Mutations in an antibody Fv against a stress-response A/B barrel protein

The starting design is an antibody Fv modelled against a bacterial stress-response A/B barrel domain-containing protein. Its heavy chain lies across a helical stretch and the following loop, while its light chain reaches a neighbouring strand. All structures and changes in binding are predicted computationally, not measured.

Target: MLHHIVLFTWNDKVPAGHPAIAANELRQYAATLDGLVSYHCGPNAGHTPTAADFAVSAVFEDVAAWHAYDTADEHNRIRAEIFGPYVATRSVIQFDS

Starting design: VH: QVQLVQSGAEVKKPGASVKVSCKASGYTFTSYFINWVRQAPGQGLEWMGWIVPSIGMTDYAQKVQGRVTMTADTSTSTAYMDLRSLRSDDTAVYYCARPGIYDWFFEMDVWGQGTTVTVSS VL: DIVMTQTPLSLSVTPGQPASISCKSSQSLLHGYVDNDLYWYLQKPGQPPQLLIYELSNRASGVPDRFSGSGSGTDFTLKISRVEAEDVGIYYCMQTKNGRATFGQGTKVEIK

The prefixes H: and L: mark the binder's heavy and light chains, each numbered sequentially, and unprefixed residues belong to the target. CDR-H1 hydrogen-bonds to Asp73 and Asn76, and CDR-H2 covers Glu81 and Pro85. From CDR-H3, H:Trp104 rests against Phe8, Arg79, Phe83 and Arg90. Salt bridges join H:Asp59 to Lys13, and H:Asp103 and L:Glu55 to Arg90. Each variant is made from and compared with the reference, meaning the best design so far.

1. H:p.Ser54Asp and H:p.Ile55Ala alter adjacent CDR-H2 residues that lie against Glu81, the serine also hydrogen-bonding to it. The pair is disfavored by the calculation. No reliable pose emerges, so the new contacts are unknown. Aspartate may repel the glutamate and alanine may cover too little of it, but their effects cannot be separated.

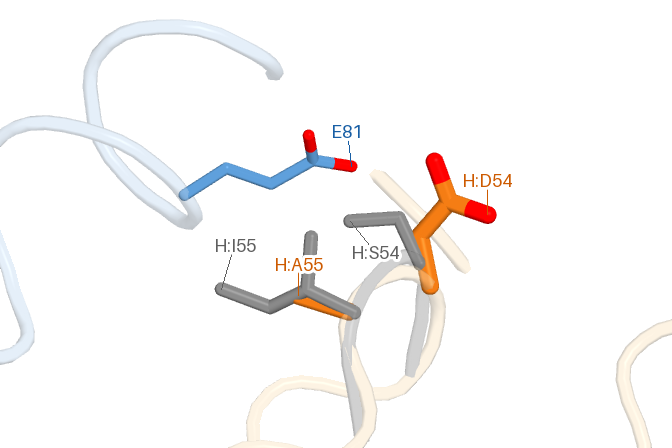
H:p.Ser54Asp and H:p.Ile55Ala beside Glu81, with old side chains in gray, new ones in orange and the target in blue. In every panel, a dashed line is a polar contact in that particular model; only those that persist from model to model count as bonds in the text.

2. H:p.Ile55His changes only the isoleucine that leans on Glu81. Computed binding goes down sharply, and the binder cannot be placed with confidence. A branched aliphatic group probably fits along the glutamate's methylene groups better than a flat, polar ring does.

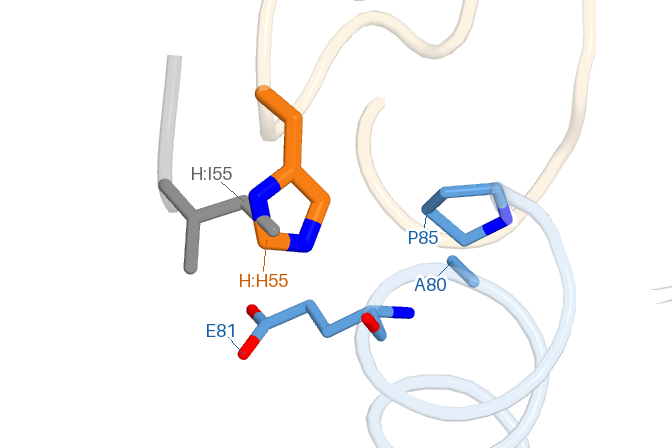
H:p.Ile55His with target residues Ala80, Glu81 and Pro85.

3. H:p.Ser31Arg replaces a CDR-H1 serine that hydrogen-bonds to the Asp73 backbone and touches Asn76. The variant is a poorer predicted binder, with an uncertain pose. Although arginine could in principle pair with Asp73, a close approach to the backbone seems to suit a short side chain.

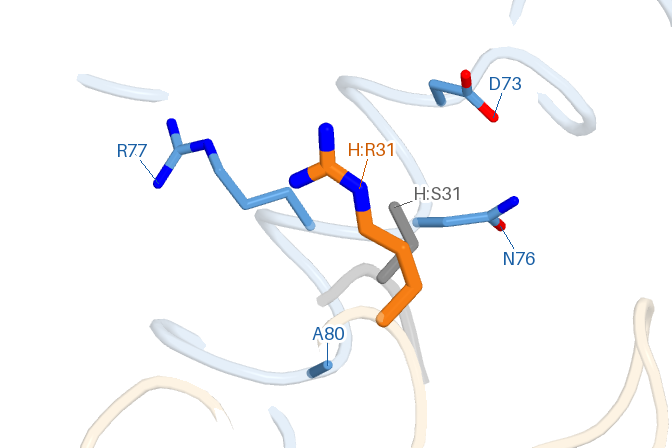
H:p.Ser31Arg near Asp73, Asn76, Arg77 and Ala80.

4. H:p.Val52Tyr puts an aromatic ring where a CDR-H2 valine contacts Glu81. The mutation is predicted to be strongly deleterious. There is no trustworthy pose to inspect, but tyrosine may simply be too large for the space between this loop and the helix.

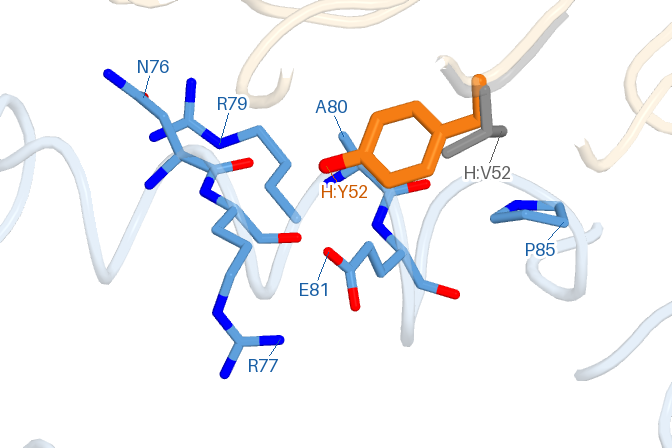
H:p.Val52Tyr laid onto the reference pose, with target residues including Ala80, Glu81 and Pro85.

5. L:p.Tyr33Gly and L:p.Asp37Asn both fall in CDR-L1, where the tyrosine has no lasting target contact and the aspartate only grazes Ala88. The calculation favors this variant, which becomes the reference. L:Asn37 hydrogen-bonds to the Ala88 backbone, L:Gly33 brushes Ala51, and L:His31 gains contact with Ala88. An amide can donate a hydrogen bond to a backbone carbonyl, which a carboxylate cannot, and glycine may help the loop settle. Either mutation, or both, could be responsible.

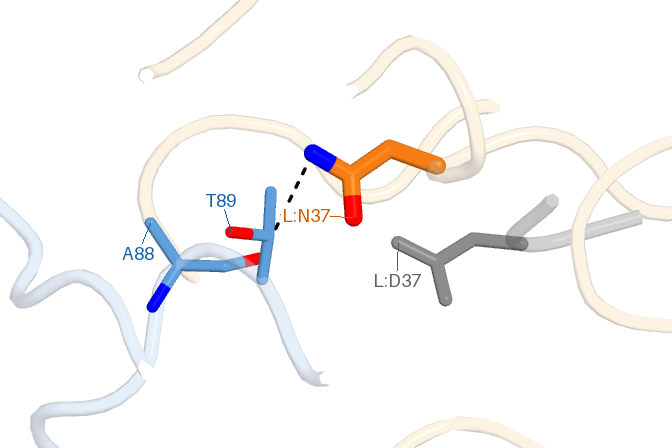
L:p.Asp37Asn beside Ala88 and Thr89.

6. H:p.Phe33Asn changes a CDR-H1 residue that covers Ala80, Gly84 and Pro85 in the starting model but only skims Ala80 in the current reference. Computed binding goes up, and the mutation is carried forward. Asparagine touches Ala80 just as lightly, while H:Asp103 gains packing against Arg79. The local contacts do not explain the gain; removing an underused ring may give CDR-H3 room to adjust.

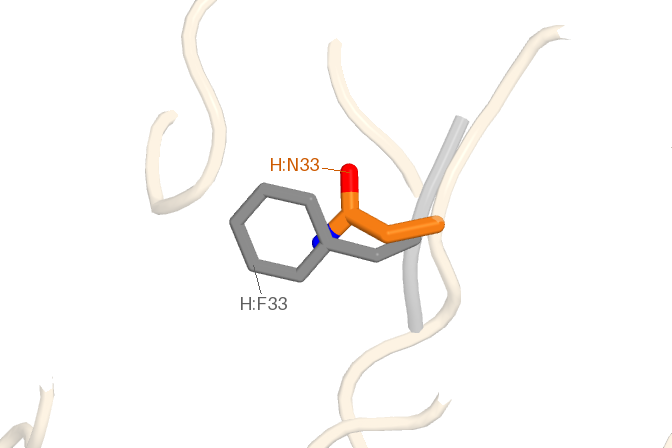
The old and new side chains of H:p.Phe33Asn.

7. H:p.Ser31Tyr returns to the serine that bonds to the Asp73 backbone and sits against Asn76. It is predicted to be harmful. The ring lies on Asp73 and Arg77, but the backbone bond disappears, as does the hold of H:Thr28 on Asp73. New contacts from H:Tyr102 to His67 and Thr71 apparently do not compensate. As with arginine, bulk seems to disturb the seating of CDR-H1.

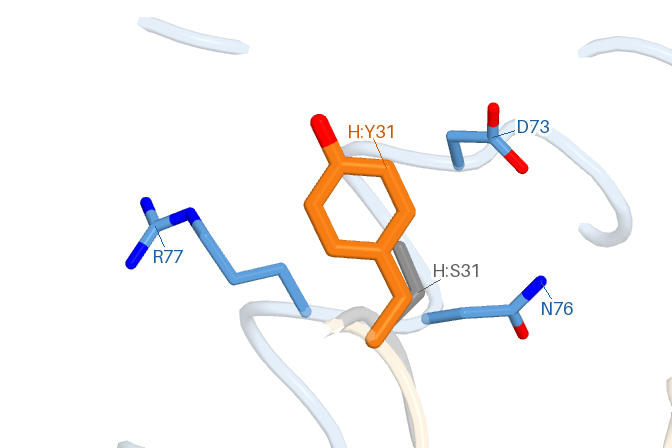
H:p.Ser31Tyr with Asp73, Asn76 and Arg77.

8. L:p.His31Gln replaces a CDR-L1 histidine that hydrogen-bonds to Thr9 and rests on Ala88 and Thr89. The result is a poorer predicted binder. Glutamine keeps the packing but lacks the bond to Thr9, and several heavy-chain contacts shift. The rigid imidazole may present its polar atoms to these strands better than a flexible amide does.

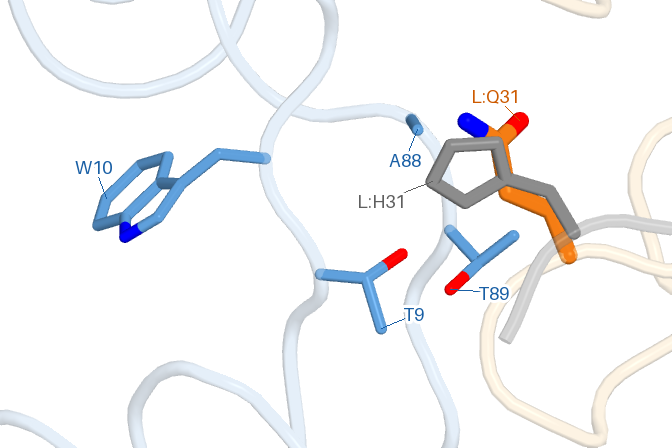
L:p.His31Gln among Thr9, Trp10, Ala88 and Thr89.

9. L:p.Gly32Pro alters the next residue, a glycine in faint contact with Thr9 and Ala51. The calculation strongly disfavors it. Proline makes no persistent contact, and the bond from L:Asn37 to Ala88 is lost, along with H:Asp103 packing on Arg79. Because proline restricts backbone angles that glycine leaves free, the likely cost is a distorted CDR-L1.

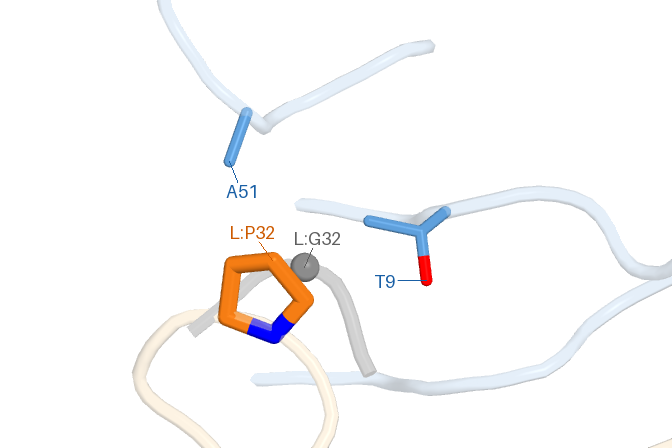
L:p.Gly32Pro near Thr9 and Ala51.

10. H:p.Phe105Leu exchanges the CDR-H3 ring that spans Ala80, Gly84 and Pro85 for an aliphatic group. Computed binding goes down. Leucine scarcely reaches Gly84 and Pro85, and CDR-H2 loses some packing, although H:Asn33 gains a bond to the Ala80 backbone. These small target residues offer a shallow surface that a broad ring probably covers better.

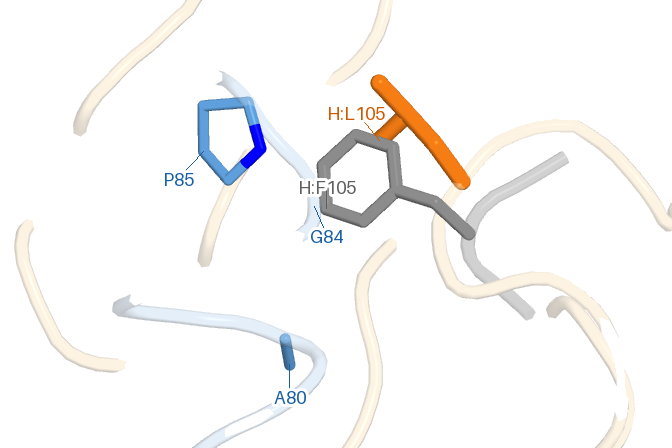
H:p.Phe105Leu with Ala80, Gly84 and Pro85.

11. H:p.Asp103Gly removes a CDR-H3 side chain that, in the reference, contacts Asn76 and Arg79 and forms a salt bridge with the latter. The residue's backbone also hydrogen-bonds to Arg79. The mutation is predicted to be beneficial and enters the reference. Glycine keeps the backbone bond, H:Ile101 adds its own to Arg79 and touches Thr71, and H:Tyr102 settles on His67. A closer fit of the whole loop plausibly outweighs the lost salt bridge.

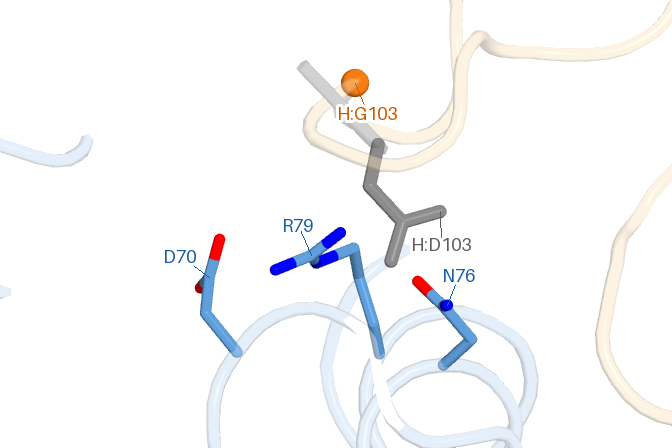
H:p.Asp103Gly near Asp70, Asn76 and Arg79.

12. H:p.Ser31Asp and L:p.His31Asp replace the serine bonded to the Asp73 backbone and the histidine now lying on Thr9, Ala88 and Thr89. This variant is a much poorer predicted binder. H:Asp31 touches Asp73 and Asn76, bringing like charges together, and H:Thr28 lets go of Asp73. L:Asp31 keeps Thr89 and hydrogen-bonds to Ser91 and the Arg90 backbone, but leaves Thr9 and Ala88. Repulsion and lost packing may both contribute, in unknown shares.

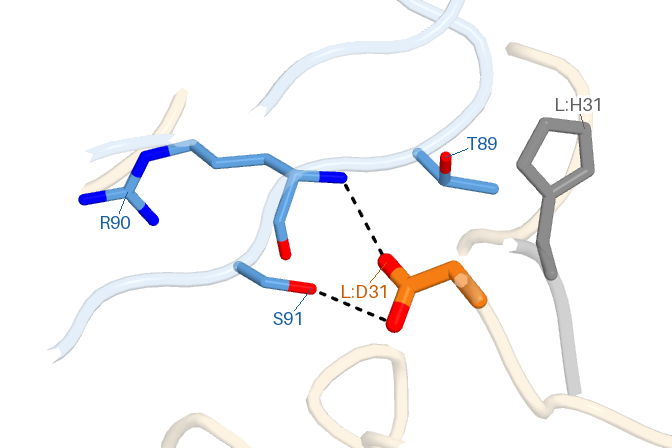
L:p.His31Asp with Thr89, Arg90 and Ser91, the reference binder laid onto the variant's pose.

13. L:p.Gly99His adds a side chain in CDR-L3, where glycine lightly touches Asn11 and Lys13. It is predicted to be deleterious. Histidine hydrogen-bonds to the backbone of Gly84 and Val87 and meets Pro85, but CDR-H2 loses packing at Ala80, Glu81 and Lys13. The new contacts may come at the price of shifting the heavy chain or burying polar atoms.

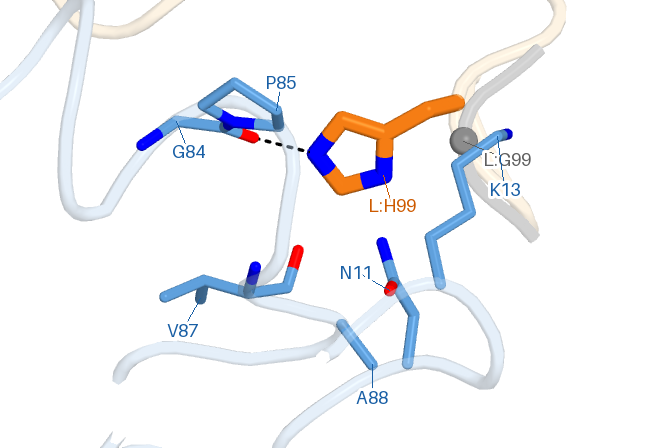
L:p.Gly99His with target residues including Lys13, Gly84, Pro85 and Val87.

14. H:p.Met57Asp places a short acid where a CDR-H2 methionine lies on Pro85 and Tyr86. The change is predicted to be roughly neutral, and the reference keeps methionine. Aspartate only grazes Tyr86, while H:Ser54 and H:Asp59 lose their packing on Glu81 and Lys13, respectively. The contacts do not show why this costs so little.

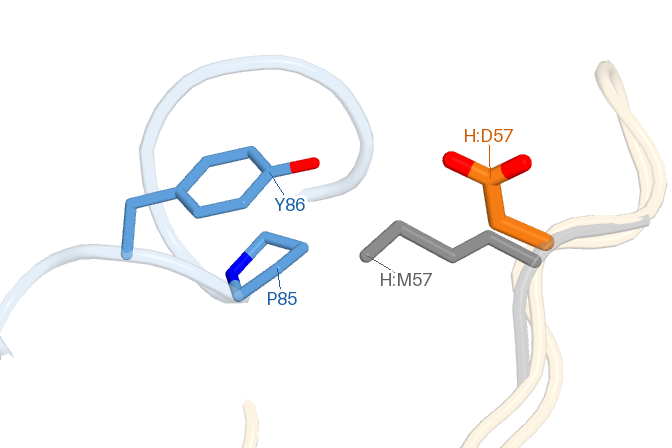
H:p.Met57Asp beside Pro85 and Tyr86.

15. H:p.Tyr32Gly and H:p.Met57Arg replace the CDR-H1 tyrosine that contacts and hydrogen-bonds to Asn76, and the same methionine on Pro85 and Tyr86. Together they are predicted to be harmful. H:Arg57 hydrogen-bonds to Tyr86, but H:Gly32 merely brushes Ala80, and H:Ser31 loses its bond to Asp73. Since H:Met57 tolerates aspartate, the missing tyrosine is the likelier cause, though no variant isolates it.

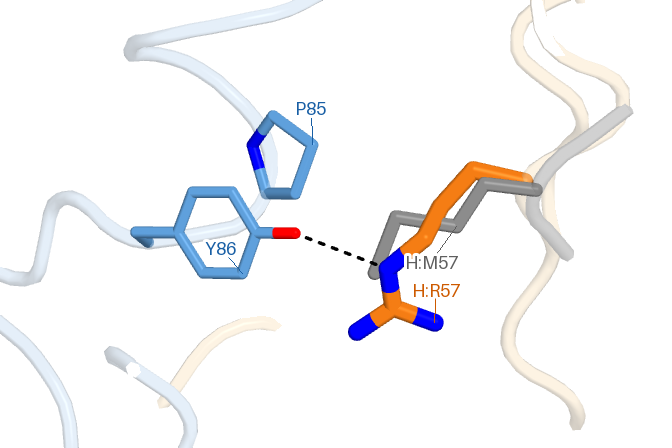
H:p.Met57Arg beside Pro85 and Tyr86.

The best design overall is variant 11, carrying L:p.Tyr33Gly, L:p.Asp37Asn, H:p.Phe33Asn and H:p.Asp103Gly. It is a far better predicted binder than the starting design, and its interface is modelled with confidence.

Final design: VH: QVQLVQSGAEVKKPGASVKVSCKASGYTFTSYNINWVRQAPGQGLEWMGWIVPSIGMTDYAQKVQGRVTMTADTSTSTAYMDLRSLRSDDTAVYYCARPGIYGWFFEMDVWGQGTTVTVSS VL: DIVMTQTPLSLSVTPGQPASISCKSSQSLLHGGVDNNLYWYLQKPGQPPQLLIYELSNRASGVPDRFSGSGSGTDFTLKISRVEAEDVGIYYCMQTKNGRATFGQGTKVEIK

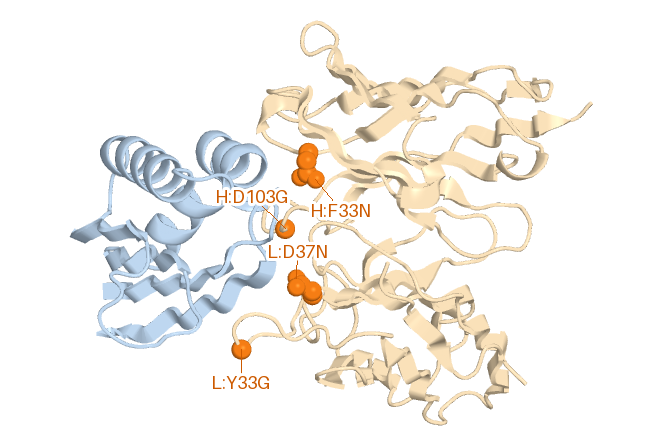
The final complex, with the target in pale blue, the binder in pale orange and side chains that differ from the start as orange spheres.

Along the target's helical stretch, the predictions favor an aromatic CDR-H3 whose backbone can reach Arg79, with glycine preferred to aspartate at H:103. H:Phe105 covers Ala80, Gly84 and Pro85 better than leucine does. H:Trp104, against Phe8 and Phe83, and H:Tyr102, against His67, also make broad modelled contacts, though neither is varied. Around Glu81, the favored arrangement is aliphatic H:Val52 and H:Ile55 beside the hydroxyl of H:Ser54. In CDR-H1, it is small, polar H:Thr28 and H:Ser31 at Asp73, H:Tyr32 at Asn76, and asparagine over phenylalanine at H:33.

On the strands, the predictions favor histidine at L:31, glycine at L:32, and the combination of L:Gly33 with L:Asn37, which bonds to the Ala88 backbone. They argue against large side chains at H:31, H:52 and L:99, histidine at H:55, proline at L:32 and, less certainly, acids facing Asp73 or Glu81. Against this target, an added contact appears to be worth little if it unsettles the neighbouring loops.